# Reading an antibody interface on a Streptomyces anti-sigma factor antagonist

The starting design is an antibody Fv, modelled against an anti-sigma factor antagonist from Streptomyces. It sits across a helix of the target and the neighboring loops, gripping with all three heavy-chain CDR loops plus CDR-L1 and CDR-L3. Every effect described here comes from comparing predicted interfaces, so structures and outcomes alike are computed rather than measured.

Target sequence: MNTRCPELREGCRVVCPVGEIDLATAPAFREQLRGNDAALPAFVIADLRQVNFIDSSGLQELMKAQTRCEAVGGWVRVVYEHEAVDLLFRLTGYAEQFPRYASVEDARGDRAPEAADG

Starting design: VH: QVQLQQSGPGLVKPSQTLSLTCGISGDSITNFVNNWNWLRQSPSRGLEWLGRTLHNVKWYNDYAVSMKSRITINPDTSRNQFSLQLNSVTPEDTAVYYCARFSLLSSGGYGFALDVWGRGTLVTVSS VL: QSVLTQPPSASGTPGQRVTISCSGSSSSSVSSPINWYQQVPGKPPKLLIYYNNNRASGVSDRFSGSKSGTSASLAISGLQSEDEADYYCEAIDTSTYANVFGGGTKLTVL

Co-folded model of the target and the binder:
Amino acid sequence: MNTRCPELREGCRVVCPVGEIDLATAPAFREQLRGNDAALPAFVIADLRQVNFIDSSGLQELMKAQTRCEAVGGWVRVVYEHEAVDLLFRLTGYAEQFPRYASVEDARGDRAPEAADG
Amino acid sequence: QVQLQQSGPGLVKPSQTLSLTCGISGDSITNFVNNWNWLRQSPSRGLEWLGRTLHNVKWYNDYAVSMKSRITINPDTSRNQFSLQLNSVTPEDTAVYYCARFSLLSSGGYGFALDVWGRGTLVTVSS
Amino acid sequence: QSVLTQPPSASGTPGQRVTISCSGSSSSSVSSPINWYQQVPGKPPKLLIYYNNNRASGVSDRFSGSKSGTSASLAISGLQSEDEADYYCEAIDTSTYANVFGGGTKLTVL
């Protein structure tokens, strides 16, 4: 199926971190979200389905990326299905700021985000 | 050192409102990696979670399904405290009430736990 | 509603190893990590173990936790008289996000 978002003139940057996002790995996560281009991406999808742990350092990197993208009319969208990530987002209030998407295709298509897992 | 200090009356008449307050020292009520909870403990029901409040950009509350019609938890950022109001109490609401912090712990995997508790307040509902 | 089931009592003699079980009645409660609390009479509960097997700060390595499928277990090795207390397991119900507790286990040191 096509991967291009209908509302985008450019493709989305998709990042797929694996394992733990914590103080030690947050700088690498930051660089993934920013990419290696001189122009920072306006549309970012963080696919967290292979992430089994994310702490406040990782959450702050998502918020920084969202602030940056929103400043230029873009967005950050998050794909997750792991119960532990869902609980983290719900119990910290990030579920309202980062609604859950079930897949990268859904996040690209601007489909309605899913409600809490369950 | 994070501490929770509970206050409020220990005797409430049936049909009235139970009102308790929990003050927080050593942490901020708006710290998003924590959420702030009320619980109670009685011989008939054991240890029972009542609800929570948390701040991330705005305030969010969750309440136990059995309590939703009667409970309100109110944060007060200026006093760094949060309150419990339970309406229309009956003798079955007699319990030791606790406030507690449910905190994202930084070692190991996902680790929310009730890591700081108030000392408890025995509330008796009796005429 | 999710239920966490614990035996109402457990006992051992000093130096023995004792285990306390906790089992969930629904998939929403058994898929969440389990925490364990100790409560000495007259005091609030105290966190012992979080996320199945992590000891809280200051908790003796005599306490350990594990989880397998729908069951979790708290183990206390080298039992001591000060371990006499009530022990509770706890999880989040993932359908309601409520905290759910077991009924508690009264541990007696003989």
């Amino acid at each position: 199926m096509n991967t291009r978002c209908p509302e985008l003139r450019e493709g989305c940057r998709v990042v797929c971190p694996v394992g733990e996002i914590d103080l030690a790995t947050a700088p690498a996560f930051r660089e993934q979200l920013r990419g290696n281009d001189a122009a920072l991406p306006a549309f970012v999808i963080a696919d967290l389905r292979q992430v089994n742990f994310i702490d406040s350092s990782g959450l702050q990197e998502l918020m920084k990326a969202q602030t940056r993208c929103e400043a230029v009319g873009g967005w950050v969208r998050v794909v997750y299905e792991h119960e532990a990530v869902d609980l983290l987002f719900r119990l910290t209030g990030y579920a309202e700021q980062f609604p859950r998407y079930a897949s990268v295709e859904d996040a690209r298509g601007d489909r309605a985000p899913e409600a809490a897992d369950g | 050192q994070v501490q929770l200090q509970q206050s409020g009356p220990g005797l409430v008449k049936p049909s009235q409102t139970l009102s308790l307050t929990c003050g927080i020292s050593g942490d901020s009520i708006t710290n998003f990696v924590n959420n702030w909870n009320w619980l109670r403990q009685s011989p008939s029901r054991g240890l029972e979670w009542l609800g929570r409040t948390l701040h991330n950009v705005k305030w969010y509350n969750d309440y136990a399904v059995s309590m939703k019609s009667r409970i309100t938890i109110n944060p007060d950022t200026s006093r760094n405290q949060f309150s419990l109001q339970l309406n229309s109490v009956t003798p079955e609401d007699t319990a030791v009430y606790y406030c507690a912090r449910f905190s994202l712990l930084s070692s190991g995997g996902y680790g929310f736990a009730l890591d700081v508790w108030g000392r408890g307040t025995l509330v008796t509902v009796s005429s | 509603q999710s239920v966490l089931t614990q035996p109402p009592s457990a006992s051992g003699t000093p130096g023995q190893r004792v285990t306390i079980s906790c089992s969930g009645s629904s998939s929403s409660s058994v898929s969440s990590p389990i925490n364990w609390y100790q409560q000495v009479p007259g005091k609030p509960p105290k966190l012992l173990i979080y996320y199945n097997n992590n000891r809280a700060s200051g908790v003796s390595d005599r306490f350990s936790g594990s989880k397998s499928g729908t069951s979790a277990s708290l183990a206390i090795s080298g039992l001591q008289s000060e371990d006499e207390a009530d022990y509770y397991c706890e999880a989040i119900d993932t359908s309601t996000y409520a905290n759910v507790f077991g009924g508690g286990t009264k541990l007696t040191v003989l």

Residues are numbered sequentially along each chain, not by an antibody numbering scheme. Binder residues are called heavy or light.

At the center of the site are target Leu87, Leu88 and Leu91. Heavy Phe102, Leu104 and Phe112 and light Ile92 cover these leucines, while heavy Tyr110 reaches toward target Phe53. Around the edge, heavy Asp62 forms a salt bridge with target Arg90, light Tyr97 hydrogen-bonds to target Asp86, and light Ser31 does the same with target Glu83.

Each round makes one mutation in the reference, meaning the best design so far, and is judged against it.

## 1. What happens when heavy Tyr110 becomes glycine?

Heavy Y110G, in CDR-H3, is favored by the calculation and becomes the reference. The tyrosine lies against target Asn52, Phe53, Ala84, Val85 and Leu88, and hydrogen-bonds to the backbone of target Phe53 and Ile54. Glycine keeps only a faint contact with Phe53. Elsewhere, heavy Lys58 gains a salt bridge to target Glu96, and heavy Leu54 loosens its contact with target Thr92.

The contacts lost at position 110 cannot explain an improvement. Perhaps the tyrosine's hydrogen bonds do not repay the cost of burying its hydroxyl, or glycine lets the loop settle differently.

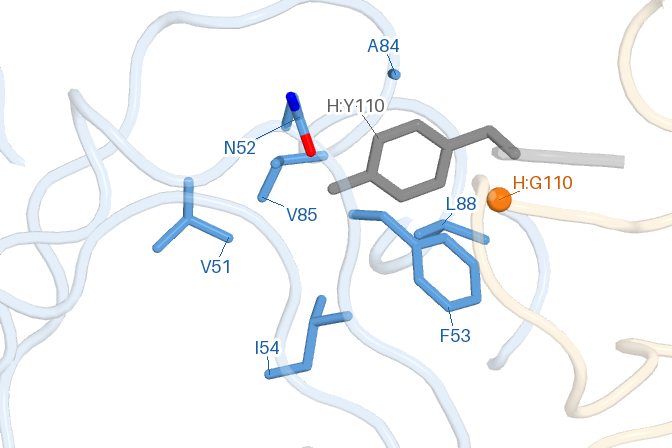
Heavy Y110G near target Phe53, Ile54 and Leu88, with the old side chain in gray, the new residue in orange and target residues in blue. Throughout, dashed lines are the polar contacts of just the one model drawn; the description keeps to bonds found in a majority of the models.

## 2. How does leucine compare with heavy Phe102?

Heavy F102L is predicted to boost binding, so it is carried forward alongside Y110G. In the reference, this CDR-H3 phenylalanine only grazes target Leu91, and leucine does likewise. The differences appear around it: heavy Arg52 meets target Leu91, heavy Ser106 meets target Phe53, and light Thr94 rests against target Glu83, while heavy Phe112 lets go of target Thr92. A smaller hydrophobic side chain may give its neighbors room to fit.

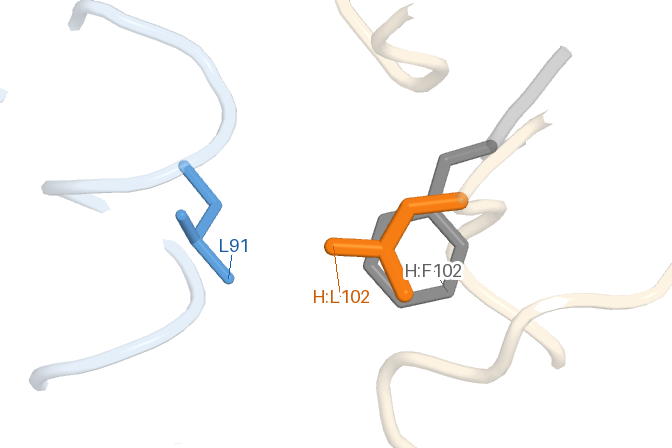
Heavy F102L beside target Leu91.

## 3. What does serine do in place of light Asn53?

Light N53S leaves predicted binding essentially unchanged, and the reference stays. Neither asparagine nor serine makes a lasting contact with the target from this CDR-L2 position. Exchanging small polar residues away from the interface probably gives the target nothing to respond to.

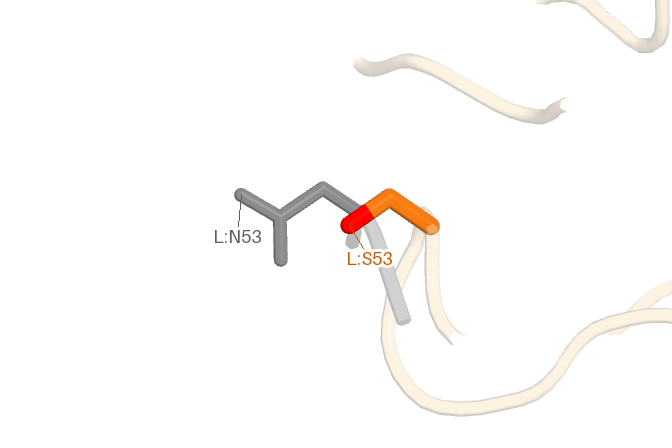
Light N53S, with no target residue close enough to be drawn.

## 4. What follows from enlarging heavy Val33 to isoleucine?

The calculation treats heavy V33I, in CDR-H1, as neutral, so valine remains. Valine rests against target Ser56, whereas isoleucine only brushes Ser56 and Thr92. Both side chains are branched and nonpolar, and the extra carbon apparently finds no hollow to fill beside these small polar residues.

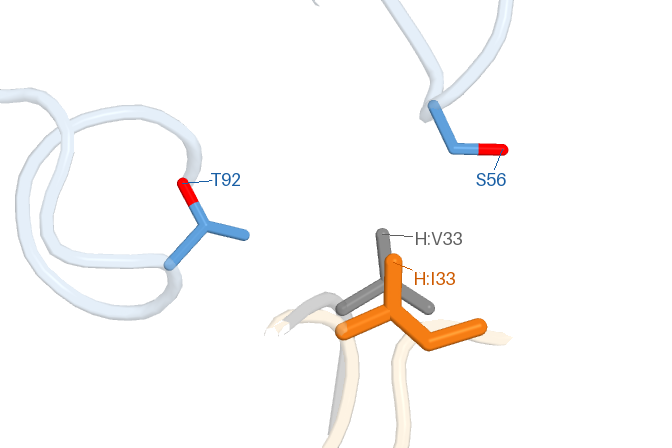
Heavy V33I near target Ser56 and Thr92.

## 5. How does phenylalanine fare at heavy Leu104?

Heavy L104F is predicted to be damaging and is set aside. From CDR-H3, leucine touches target Phe53, Asp55 and Leu88. Phenylalanine keeps Phe53 and Asp55 but no longer reaches Leu88. Heavy Val33 also parts from target Ser56, and heavy Ser106 from target Phe53.

The likely issue is shape. A branched leucine can nestle between target Phe53 and Leu88, where a larger, flat ring may have to sit farther out.

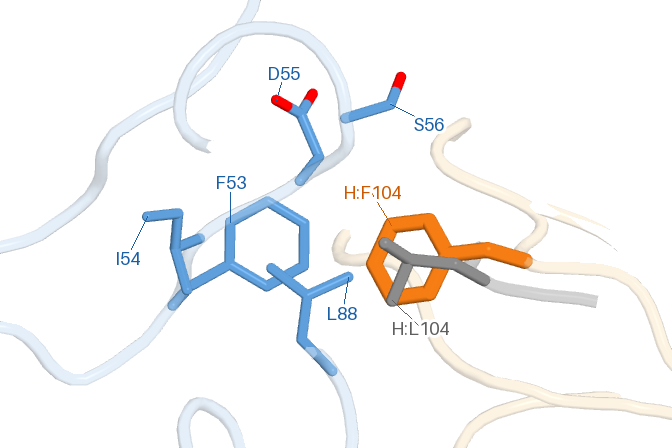
Heavy L104F among target Phe53, Asp55 and Leu88.

## 6. What if heavy Gly110 becomes glutamate?

The calculation disfavors heavy G110E, and glycine stays. Glutamate makes firmer contact with target Phe53 than glycine does, but brings its negative charge close to target Asp55. Heavy Phe112 regains target Thr92, while heavy Val33 and Ser106 lose their contacts with target Ser56 and Phe53, respectively. Repulsion between the carboxylates is a plausible cause, along with the cost of placing a charge against a hydrophobic patch.

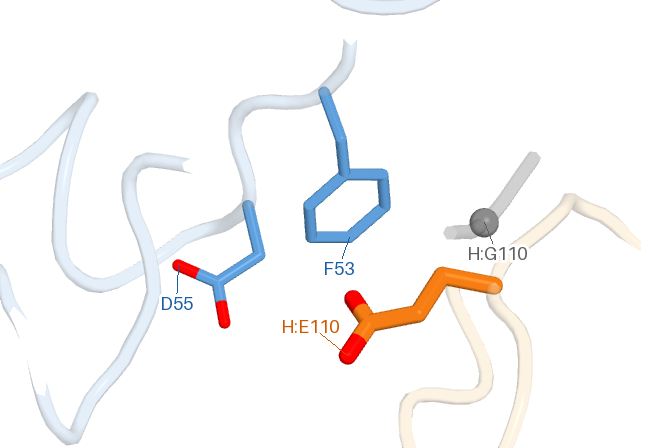
Heavy G110E near target Phe53 and Asp55.

## 7. What if heavy Gly110 becomes phenylalanine?

Heavy G110F is predicted to be tolerated, with no clear gain, so the reference keeps glycine. The ring spreads over target Asn52, Phe53, Ile54, Ala84, Val85 and Leu88, much the same surface that tyrosine covers in the starting design.

Bulk alone is therefore unlikely to be the trouble here. Glycine does better than tyrosine and glutamate but ties with phenylalanine, which suggests that a polar or charged tip is unwelcome and that filling the space earns little.

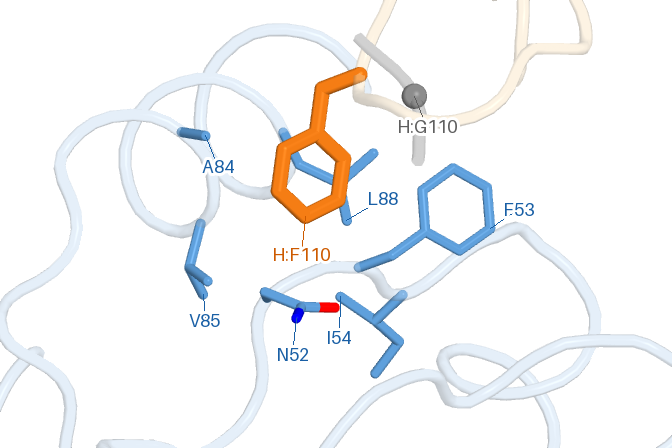
Heavy G110F beside target Phe53, Ile54, Val85 and Leu88.

## 8. What is the effect of proline at light Thr94?

Predicted binding holds steady with light T94P, which is not adopted. This CDR-L3 threonine both leans on target Glu83 and hydrogen-bonds to it. Proline preserves the contact but has no donor for the bond. That bond seems to be worth little, perhaps because water can satisfy an exposed carboxylate just as well.

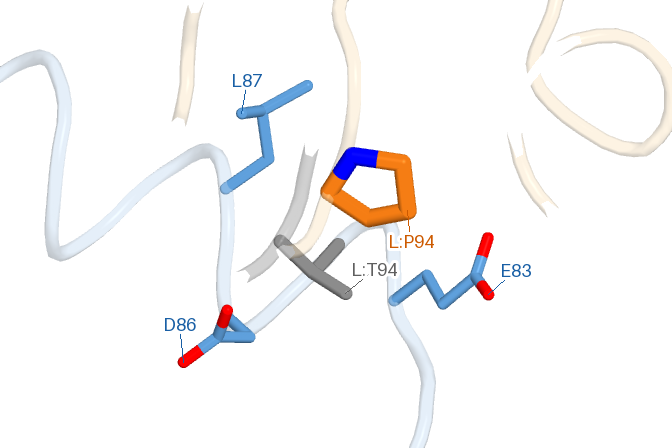
Light T94P near target Glu83, Asp86 and Leu87.

## 9. How does tyrosine compare with light Ser31?

Light S31Y is neither favored nor disfavored by the calculation, and serine is retained. In the current reference, this CDR-L1 serine only skims target Glu83, and tyrosine gets no better hold. The added ring evidently finds little target surface to cover.

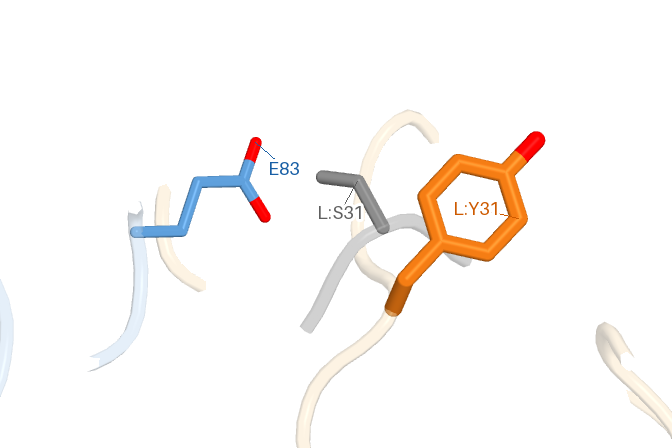
Light S31Y beside target Glu83.

## 10. What does lysine do at light Ser31?

Light S31K is predicted to be tolerated, but offers no advantage over the reference. Lysine lies more fully against target Glu83 than serine does, yet no salt bridge appears. Opposite charges can be neighbors without pairing, especially when a flexible side chain has access to water. With serine, tyrosine and lysine all comparable, this position looks permissive.

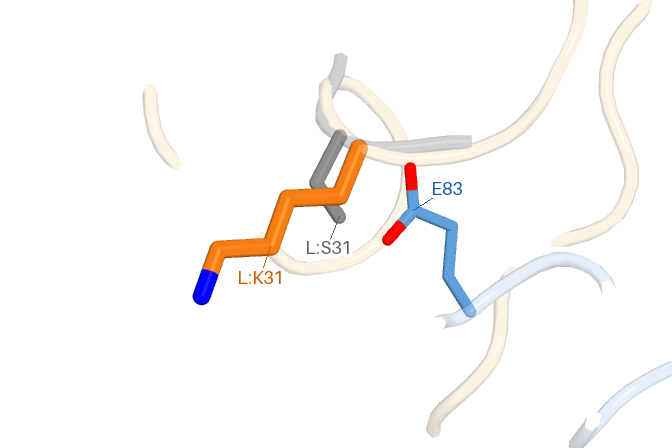
Light S31K beside target Glu83.

## 11. What happens when heavy Ser106 becomes tryptophan?

Heavy S106W, in CDR-H3, is predicted to diminish binding and is dropped. Serine sits against target Phe53, whereas tryptophan lies over target Asp55 and Ser56. One might expect the aromatic rings to pair, but the indole lands on polar residues instead. It may shield them from water without supplying hydrogen bonds in return.

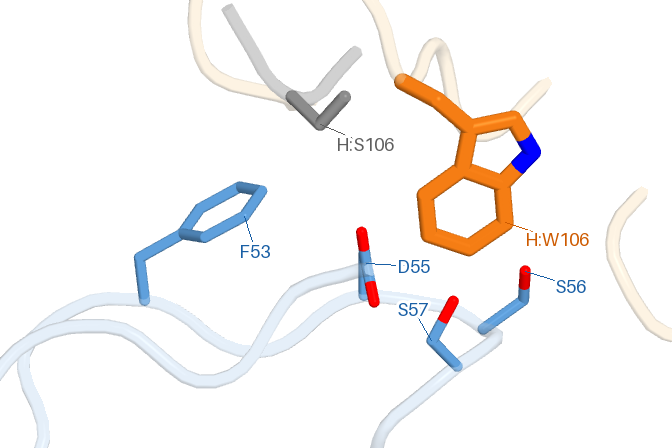
Heavy S106W near target Phe53, Asp55 and Ser56.

## 12. How does isoleucine compare with heavy Leu54?

Heavy L54I makes no appreciable difference to the calculation, so leucine stays. In this comparison, both residues reach from CDR-H2 to target Leu91 and Thr92. The two isomers offer similar nonpolar surface, and this spot seems indifferent to where the side chain branches.

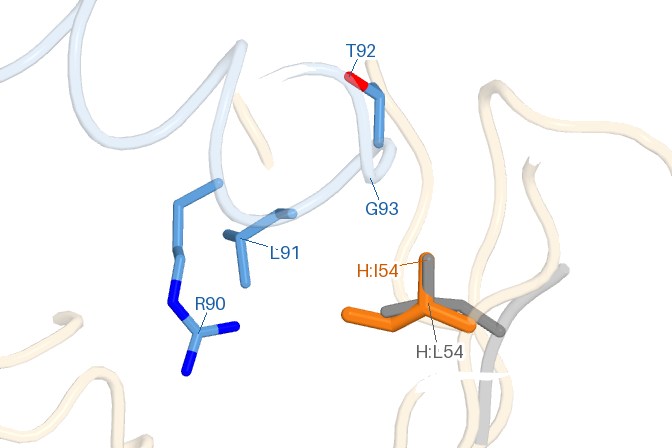
Heavy L54I beside target Leu91 and Thr92.

## 13. What follows from changing light Pro33 to leucine?

Light P33L is predicted to be advantageous and joins the reference. The CDR-L1 proline has no stable contact with the target, while leucine reaches target Glu83 and Ala84. Next door, light Ser32 gains a hydrogen bond to Glu83, and heavy Leu102 now sits firmly against target Leu91. In exchange, heavy Val33, heavy Ser106 and light Thr94 lose contact with target Ser56, Phe53 and Glu83, respectively.

Leucine suits the methyl group of Ala84 and the nonpolar stem of Glu83. Removing proline's constraint may also help the loop approach, but this mutation cannot separate the two effects.

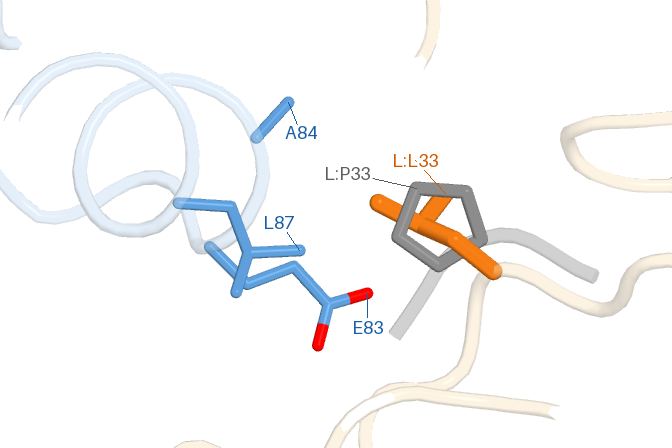
Light P33L near target Glu83, Ala84 and Leu87.

## 14. What does arginine do in place of light Ser32?

With light S32R, predicted binding stays about level, and the reference is unchanged. This CDR-L1 serine hydrogen-bonds to target Glu83 through both backbone and side chain. Arginine keeps the backbone bond alone and forms no salt bridge. The backbone bond may be the part that matters, and it needs no particular side chain.

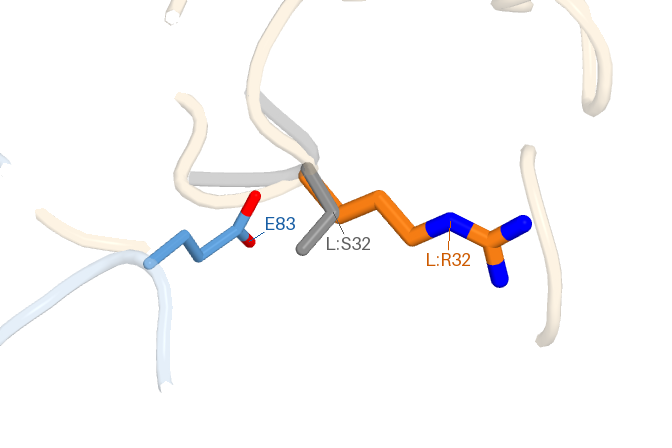
Light S32R beside target Glu83.

## 15. How does tyrosine fare at heavy Phe112?

Heavy F112Y comes out even in the calculation and is not carried forward. Either ring covers target Leu88 and Leu91 from CDR-H3, and with tyrosine, heavy Val33 regains contact with target Ser56. The hydroxyl makes no hydrogen bond to the target, so the shared ring probably does the work.

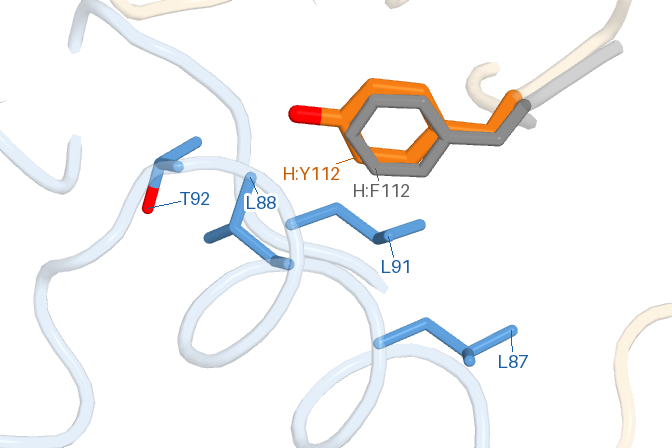
Heavy F112Y near target Leu88 and Leu91.

## What does this target want from a binder?

The best design combines heavy Y110G, heavy F102L and light P33L. The calculation favors it over the start by a large margin, although its predicted interface carries only moderate confidence.

Final design: VH: QVQLQQSGPGLVKPSQTLSLTCGISGDSITNFVNNWNWLRQSPSRGLEWLGRTLHNVKWYNDYAVSMKSRITINPDTSRNQFSLQLNSVTPEDTAVYYCARLSLLSSGGGGFALDVWGRGTLVTVSS VL: QSVLTQPPSASGTPGQRVTISCSGSSSSSVSSLINWYQQVPGKPPKLLIYYNNNRASGVSDRFSGSKSGTSASLAISGLQSEDEADYYCEAIDTSTYANVFGGGTKLTVL

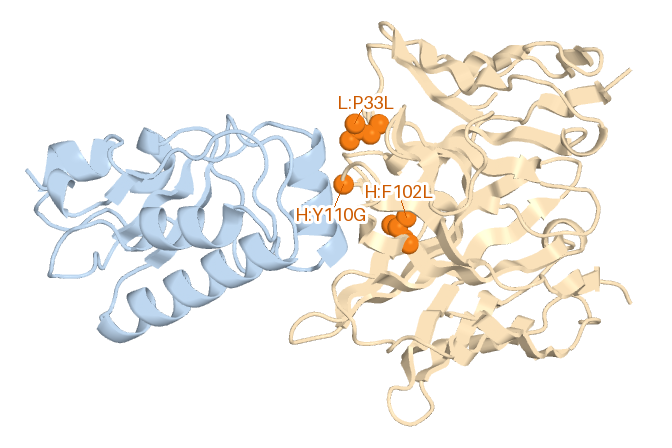
The whole final complex, with the target in pale blue, the binder in pale orange and side chains that differ from the start as orange spheres.

The predictions favor a well-fitted nonpolar cover for target Phe53, Leu87, Leu88 and Leu91. That means leucine at heavy 102 and 104 and phenylalanine or tyrosine at heavy 112, supported by light Ile92 and Tyr97. Leucine at light 33 extends the cover to target Glu83 and Ala84. Heavy 110 does well as glycine, with phenylalanine a comparable option.

Polar contacts frame this center. Heavy Asp62 and Lys58 pair with target Arg90 and Glu96, while heavy Asn35, Asn56 and Tyr60 hydrogen-bond to the backbone of target Leu91, Thr92 and Gly93. Light Tyr97 bonds to target Asp86, and light Ser31 and Ser32 to target Glu83. Of these positions, only the two serines are varied, and both accept substitution.

Positive charges beside target Glu83 bring no predicted gain. The choices the predictions warn against cluster around target Phe53 and Asp55: tyrosine or glutamate at heavy 110, phenylalanine at heavy 104 and tryptophan at heavy 106.